Nanobody design against Adf-1

The target is transcription factor Adf-1 from Folsomia candida, possibly a single domain of it: MTTKVISAPKSPLDLEEKLILLVQQRPALYDKKDPAYKNRNTRAVMWEEIGKLLGKTEFDCQQLWTKLRSQFSGFLRKLRNPSGKEDKPRPFFRHEGAMRFIRDIVDPDER

The starting binder is a nanobody, numbered sequentially along its chain: QVQLVETGGGLVQAGGSLRLSCATSGFSSNVLRQGWYRQAPGKERELVASIFFYGGTKYADSVKGRFTISRDNAKNTISLEMNSLKPDDTAVYYCNILDVNRPGKSNWGQGTQVTVSS

Predicted structure:
Amino acid sequence: MTTKVISAPKSPLDLEEKLILLVQQRPALYDKKDPAYKNRNTRAVMWEEIGKLLGKTEFDCQQLWTKLRSQFSGFLRKLRNPSGKEDKPRPFFRHEGAMRFIRDIVDPDER
Amino acid sequence: QVQLVETGGGLVQAGGSLRLSCATSGFSSNVLRQGWYRQAPGKERELVASIFFYGGTKYADSVKGRFTISRDNAKNTISLEMNSLKPDDTAVYYCNILDVNRPGKSNWGQGTQVTVSS
């Protein structure tokens, strides 16, 4: 009988989910209403903190966040613009639930 | 130091129900996900259910529709409601928390035995 413990392996998905959580905790990184939103020094400290927690550079964290936000924005555009013929194929984005907190921020022109 | 204490296990007949509870302490505000795992004798420990920081859940296919994970942040507890239990659900059940500020794998509770008789 082999005992292979199913550990929770660290995967690229875990890194992305961790980043999303850490950004969510820091409104100055995404919410224009946050008092520190335009404070470059405060935001830089926040990215440094995130980098330390994830074992990544500030640049890598910021780059990954930019990618995730762009993917989410694209997902929201597809969700809002259903083709007239495609009734049910809902677009997919694996972080839809986790990134819901920035929905109104990345797509404010639609209300 | 983090702590995880599972309770609520026991002996139950097939078709019955149990509610597991996990009391947690010492975790930061950076908890990515919380979950229940199980391990039957001679088998690998497997994921049963997870709840993520944003409230999303995942379930093993074998328990979908029968088990429900929930979280009460005011009481620092994670619960697993198990309905329509089958003999194959017999295992030691463990809770686990993935806290970004702490390494994840060593944060297991001692487990609670669930035995489902036919």

All structures and outcomes here are computational predictions of the binding interface, and none has been measured.

1. The first round makes the replacements F53L and Y54R in the binder's CDR2, where neither residue has known contacts because the start cannot be docked reliably. Do they render the binder less effective? Yes, it is predicted to be less effective. This variant has no reliable placement either, so contacts cannot explain the drop.

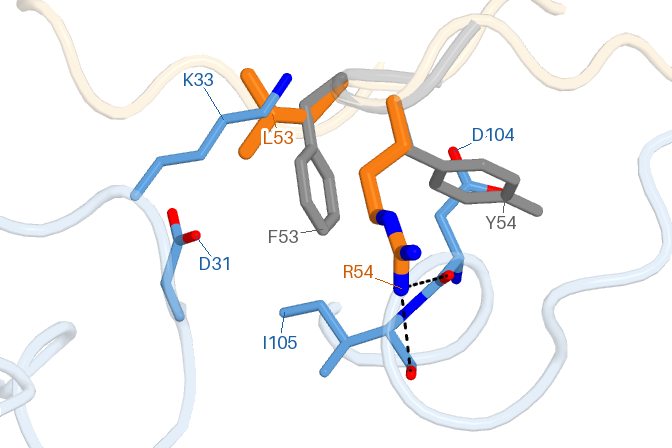
F53L and Y54R near target D31, K33, D104 and I105, with the old binder laid onto the new pose, old side chains gray, new ones orange and target residues blue. Here and below, any dashes link polar atoms that lie close in one sampled model; the text counts only contacts that most of the models share.

2. With its contacts still unknown, does the starting design retain, exceed or fall short of its binding when given F53I in CDR2 and N101S in CDR3? It falls short in the prediction. The pose stays uncertain, leaving no structural explanation, and the start remains the best design so far.

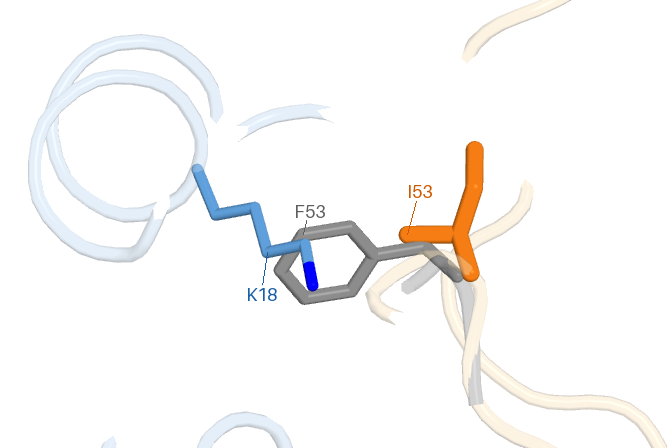
F53I near target K18, with the old binder laid onto the new pose.

3. Would F52R and K58E, at two CDR2 positions with no established contacts, make this a weaker binder? Not weaker; it is predicted to be far stronger. A definite pose appears, in which R52 forms a salt bridge with target E17 and E58 makes no lasting contact. The charge pair plausibly anchors the loop on the target's helix, though neither replacement is tried alone. Both carry forward.

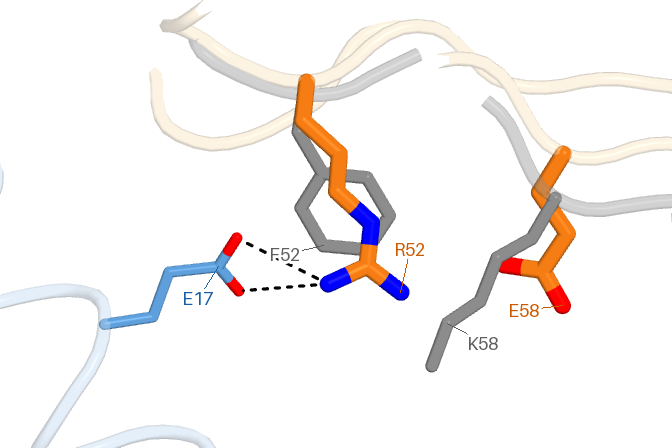
F52R and K58E with target E17.

4. Binder L32 in CDR1 rests on target E17, K18 and L21, and F53 on E17, I20, L21 and A98. In CDR3, L98 has no stable contact and N101 grazes target L53. Do L32M, F53N, L98V and N101L make the binder stick better? No, predicted binding is much worse, and the pose becomes unreliable. A small polar asparagine seems ill suited to the largely nonpolar patch under F53, but any of the four could contribute.

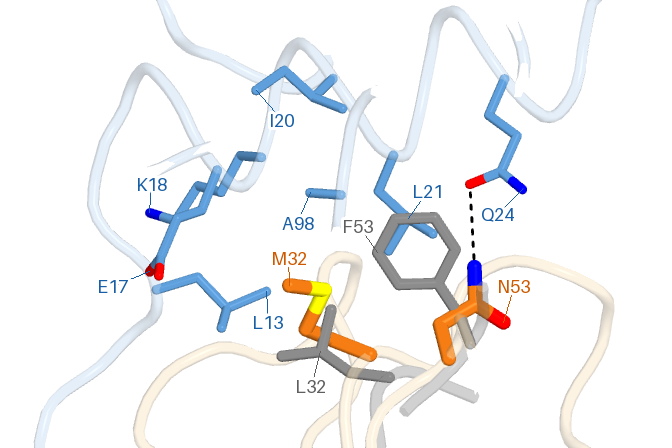
F53N and L32M with target L13, E17, K18, I20, L21, Q24 and A98.

5. Binder S29 in CDR1 has a backbone hydrogen bond to target Q25, Y54 lies against target G97 and A98, and L32 and F53 share target E17 and L21. Would S29D, L32Y, F53L and Y54L bind better or worse than the best design so far? Far worse, by prediction, with no dependable pose. Removing both CDR2 rings while enlarging residue 32 may spoil the fit, although the effects cannot be separated.

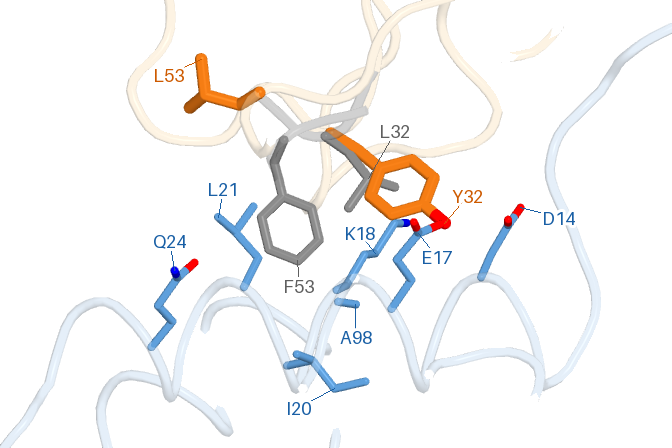
F53L and L32Y laid onto the earlier pose, with target D14, E17, K18, I20, L21, Q24 and A98.

6. Binder N30 in CDR1 hydrogen-bonds to target Q25. Does N30L render the binder less effective? Yes, the model expects it to be less effective. The leucine settles against target L21, L22 and Q25, but the hydrogen bond goes, as does the one from binder S29 to Q25. The added nonpolar contact evidently brings no net benefit here.

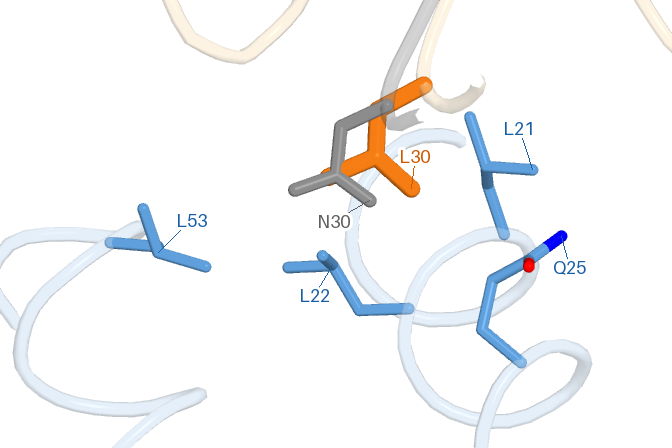
N30L with target L21, L22, Q25 and L53.

7. If that same Q25-bonded asparagine is replaced through N30D, does the variant retain, exceed or fall short of the best design so far? It roughly retains the predicted binding, and N30 stays. D30 leans on target L22, and both N30's and S29's bonds to Q25 are again lost. Their loss alone therefore cannot explain the previous round; aspartate's polarity and asparagine-like shape may simply suit this spot better than leucine does.

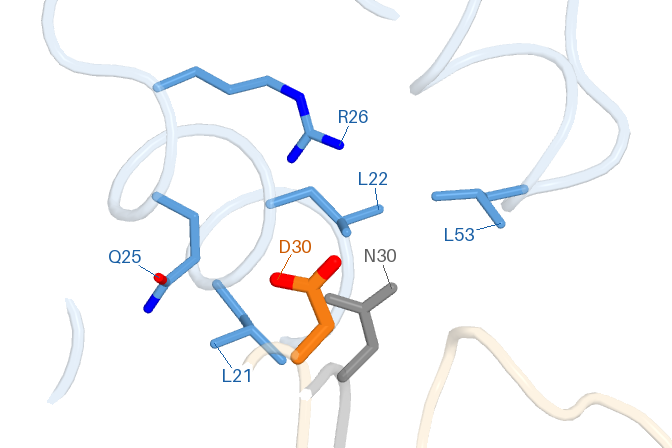
N30D with target L21, L22, Q25, R26 and L53.

8. The ring of binder F53 covers target E17, I20, L21 and A98. Might F53P make this a weaker binder? Yes, a far weaker one in the prediction, and it can no longer be placed with confidence. Proline cannot reach across that patch and also constrains the backbone, so lost packing, a distorted CDR2 or both could be responsible.

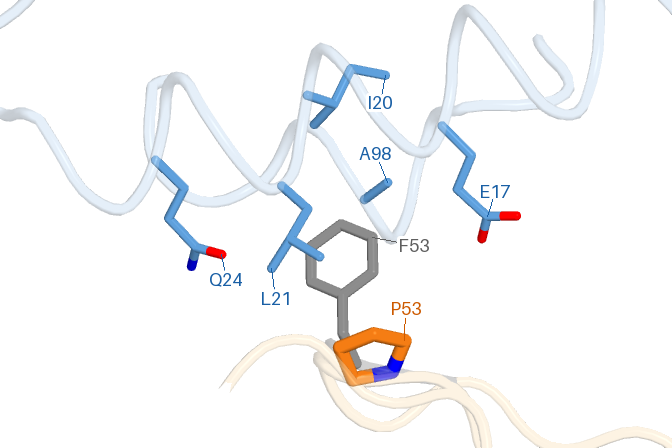
F53P laid onto the earlier pose, with target E17, I20, L21, Q24 and A98.

9. Binder L98 in CDR3 makes no consistent contact with the target. Does L98Y make the binder stick better? Yes, it improves predicted binding. The pose shifts, and the tyrosine both lies against target K18 and hydrogen-bonds to it. A ring tipped with a hydroxyl suits lysine's long carbon chain and charged end, which probably explains the gain. Y98 joins the best design so far.

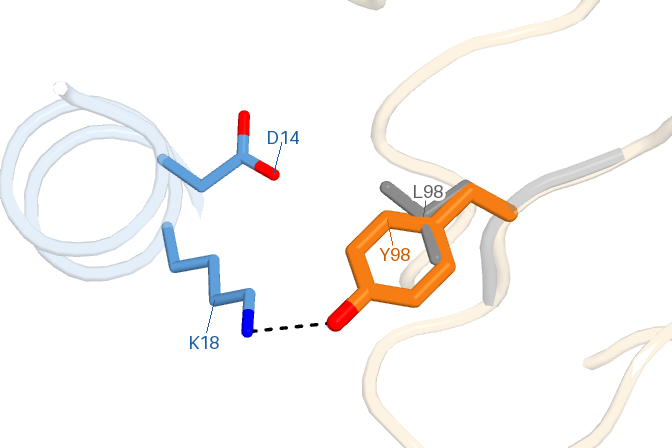
L98Y with target D14 and K18, the old binder laid onto the new pose.

10. Binder N30 now rests on target L22 as well as bonding to Q25, while D99 in CDR3 has no lasting contact. Would N30L with D99K bind better or worse? Neither; the prediction is about the same, and the pair is not adopted. L30 only brushes target L21 and L22, and K99 finds no regular partner, so the contacts show nothing that makes up for the lost hydrogen bond.

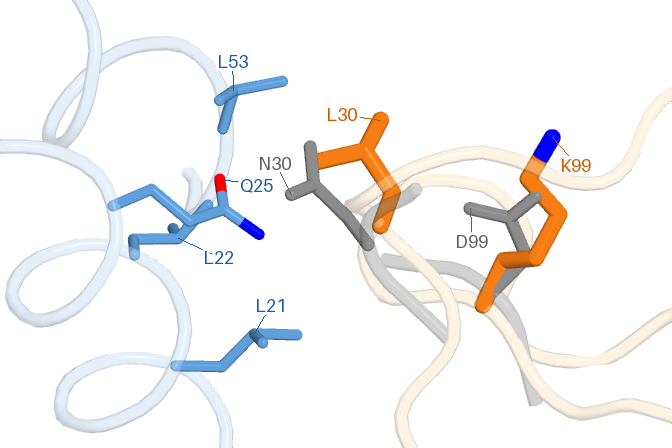
N30L and D99K with target L21, L22, Q25 and L53.

11. Does N30L alone, replacing the asparagine that meets target L22 and Q25, render the Y98 design less effective? Yes, it is predicted to be far less effective. L30 sits on target L21, the pose moves, and binder F53 loses its hold on target E17 and I20. The leucine may draw the binder out of register. Comparison with round 10 suggests that D99K offsets the harm, perhaps through charge, since no direct contact explains it.

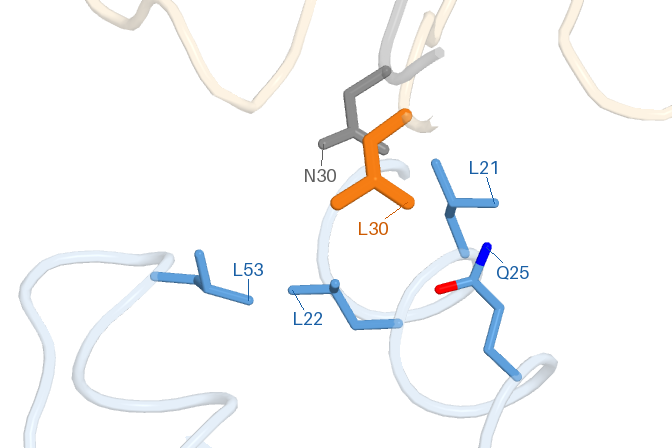
N30L with target L21, L22, Q25 and L53.

12. Binder N30 meets target L22 and Q25, F53 covers target E17, I20, L21, Q24 and A98, and CDR3 residues D99 and K105 have no stable contacts. Does a variant with N30L, F53W, D99K and K105G retain, exceed or fall short of the best design so far? It exceeds it in predicted binding, and all four carry forward. W53 packs against E17, I20, L21 and A98 and hydrogen-bonds to Q24, as tryptophan's ring NH allows. L30 skims target L22, K99 skims K18, G105 has no regular contact, and binder R33 loses a salt bridge with E17. Given round 10, the gain likely comes from F53W, K105G or both.

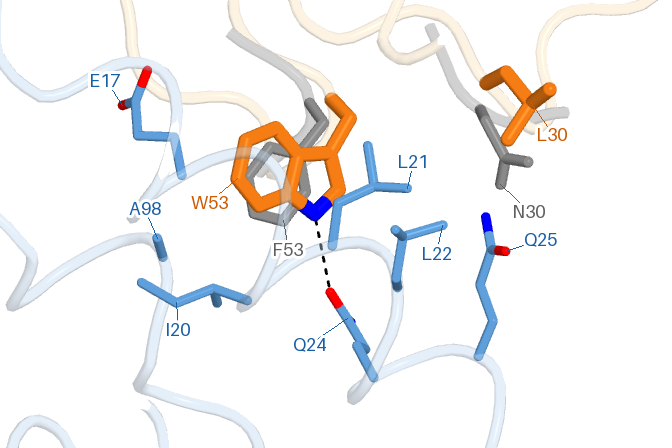
F53W and N30L with target E17, I20, L21, L22, Q24, Q25 and A98.

13. In CDR1, binder V31 grazes target L21, and R33 bonds to the backbone of target P9 and pairs with D14. W53 spans the patch around L21 and bonds to Q24, while Y98 lies on K18 and now bonds to D14. Would V31S, R33K, W53F and Y98H make this a weaker binder? Yes, much weaker by prediction, with no trustworthy pose. Shrinking several contact residues together probably removes too much packing and polar support.

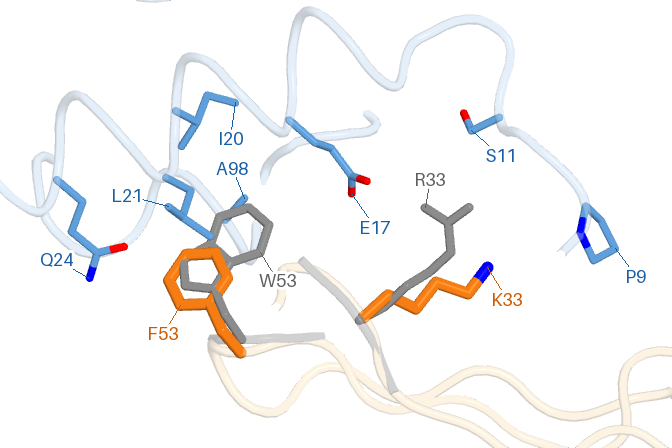
W53F and R33K laid onto the earlier pose, with target P9, S11, E17, I20, L21, Q24 and A98.

14. Does R33K by itself, at the residue holding target P9 and D14, make the binder stick better? No, it makes predicted binding worse. K33 keeps no consistent contact and the pose shifts. Binder W53 moves its hydrogen bond from target Q24 to E17 and its packing from E17 to Q24, R52 gains packing on E17, and Y98 stops packing on K18. Charge alone seems insufficient: arginine's longer, branched tip can engage a backbone carbonyl and a carboxylate together.

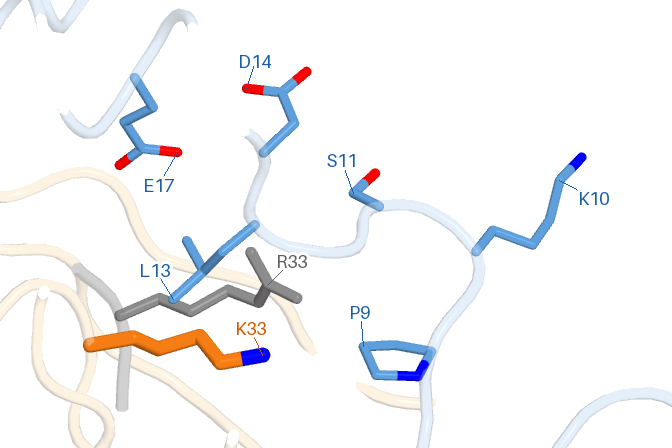
R33K with target P9, K10, S11, L13, D14 and E17.

15. Binder V100 in CDR3 sits against target K18 and L21, with a backbone hydrogen bond to K18. Y54 covers target G97 and A98, V31 brushes L21, and G104 brushes S7 and K10. Would V31I, Y54F, V100L and G104V bind better or worse? Far worse in the model, which no longer settles on a pose. Three replacements add bulk and may crowd the interface, while the fourth removes a hydroxyl; none can be singled out.

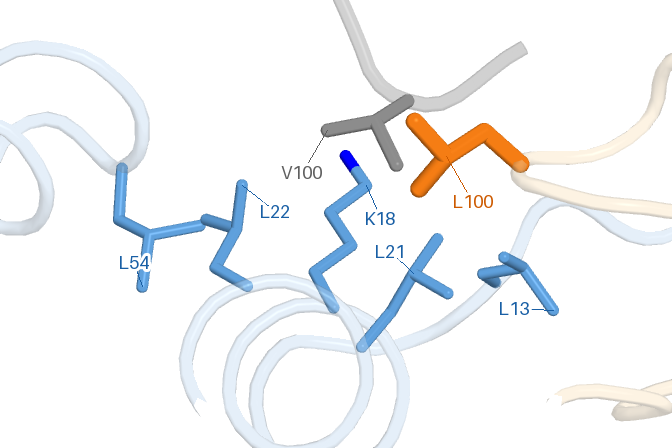
V100L with target L13, K18, L21, L22 and L54.

16. Binder L30 lightly touches target L22, and Y54 rests on target G97 and A98. Do L30I and Y54F render the binder less effective? Yes, far less effective in the prediction, and the pose is uncertain. The contacts do not explain so large an effect from such conservative replacements. Y54F is shared with round 15, which casts suspicion on losing the hydroxyl, but isoleucine's branching near the CDR1 backbone could also matter.

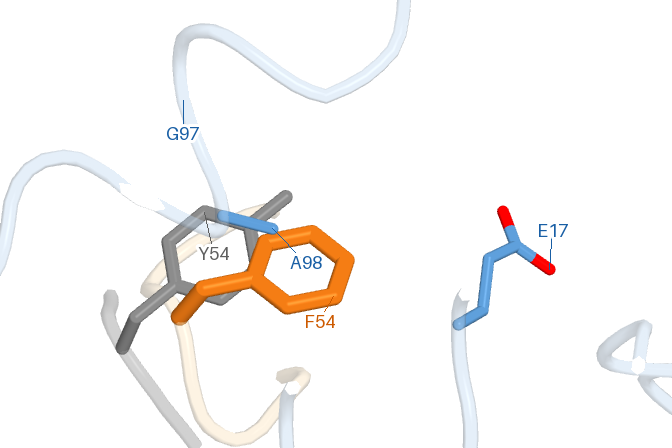
Y54F with target E17, G97 and A98.

17. Binder S29 bonds to target Q25 through its backbone, and G105 has no lasting contact. Does the S29L and G105N variant retain, exceed or fall short of the best design so far? It is predicted to fall short. L29 keeps the backbone bond and N105 finds no partner, but the pose moves. Binder W53 now packs on target Q24 and hydrogen-bonds to E17 instead, and R33 gains a salt bridge with E17. The cause may be indirect, through loop shape.

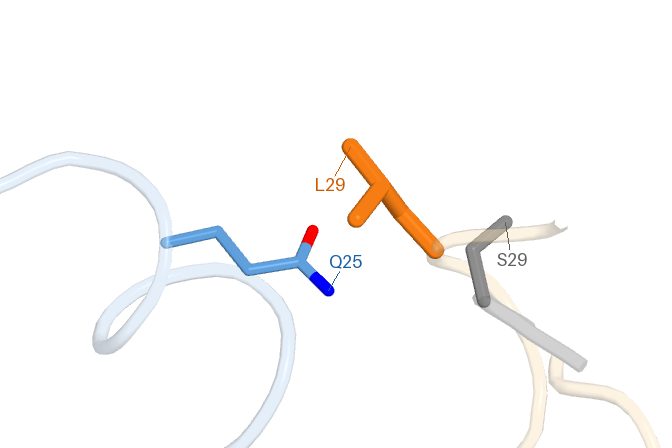
S29L with target Q25.

18. Binder L32 lies on target E17, K18 and L21, R33 holds P9 and D14, L30 skims L22, and G104 skims S7 and K10. Might L30V, L32K, R33F and G104S make this a weaker binder? Yes, it is computed to be far weaker. In a shifted pose, V30 loses contact, K32 keeps only target L21, F33 rests on P12 and L13, and S104 meets K10 and bonds to P9's backbone. Binder W53 gives up I20 and gains L13, Y98 trades K18 packing for P12, and S29's bond to Q25 disappears. The new contacts apparently cannot replace the lost helix packing and salt bridge.

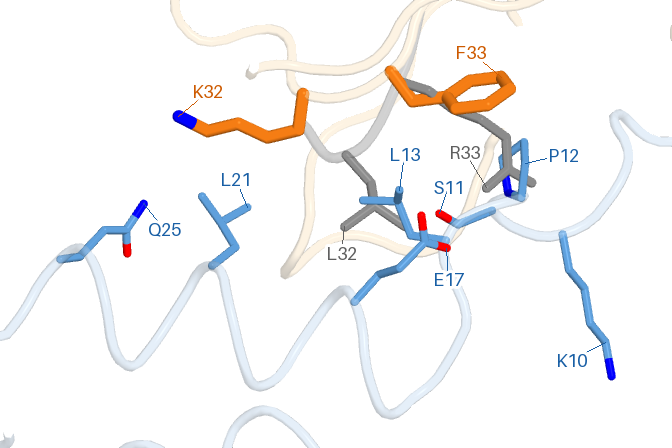
L32K and R33F with target K10, S11, P12, L13, E17, L21 and Q25.

19. Binder R52 pairs with target E17, W53 covers the patch around L21 and bonds to Q24, Y54 lies on G97 and A98, and N101 grazes target L53. Do R52K, W53L, Y54E and N101T make the binder stick better? No, predicted binding is much worse, with no reliable pose. Losing both rings and shortening the E17 partner probably undoes CDR2's grip, though the individual costs are unknown.

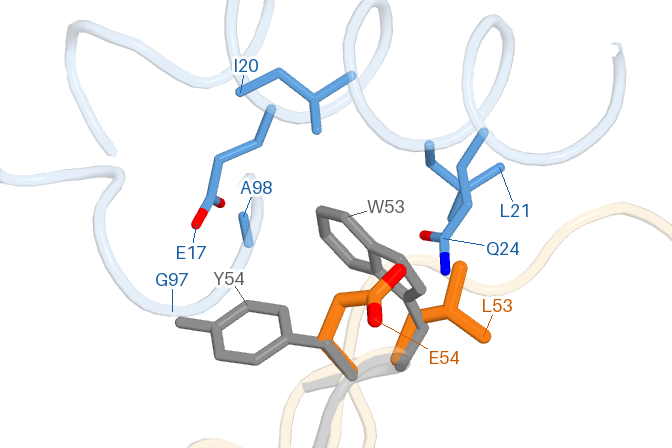
W53L and Y54E laid onto the earlier pose, with target E17, I20, L21, Q24, G97 and A98.

The best design overall comes from round 12 and carries N30L, F52R, F53W, K58E, L98Y, D99K and K105G. It has a confidently modelled interface and is predicted to bind far better than the start.

Its sequence is: QVQLVETGGGLVQAGGSLRLSCATSGFSSLVLRQGWYRQAPGKERELVASIRWYGGTEYADSVKGRFTISRDNAKNTISLEMNSLKPDDTAVYYCNIYKVNRPGGSNWGQGTQVTVSS

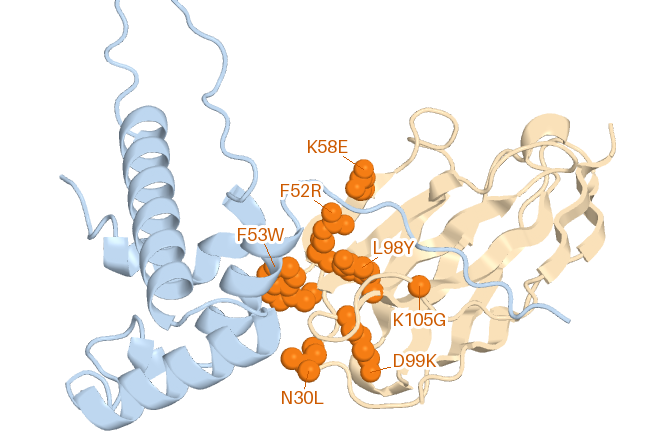
The whole final complex, with the target pale blue, the binder pale orange and side chains that differ from the start as orange spheres.

What does this target want from a binder? The predictions favor a grip on the helix running from target D14 to Q25, with arginines at binder positions 33 and 52 to meet its acidic D14 and E17. They favor a large aromatic at 53 over target I20, L21 and A98, with tryptophan also bonding to Q24, and a tyrosine at 98 to reach D14 and K18. Binder L32 and V100 supply compact nonpolar packing on K18 and L21, and Y54 covers G97 and A98, though none of these three is varied alone. Backbone bonds from binder S29 to Q25 and V100 to K18, with framework Y37 and W108 against the target's loop at A8, complete the interface.

The predictions argue against proline at binder position 53, lysine in place of R33, and leucine at 30 without K99. Every combination that shrinks residue 53 or replaces Y54 also fares worse, so even conservative replacements around these contacts call for caution.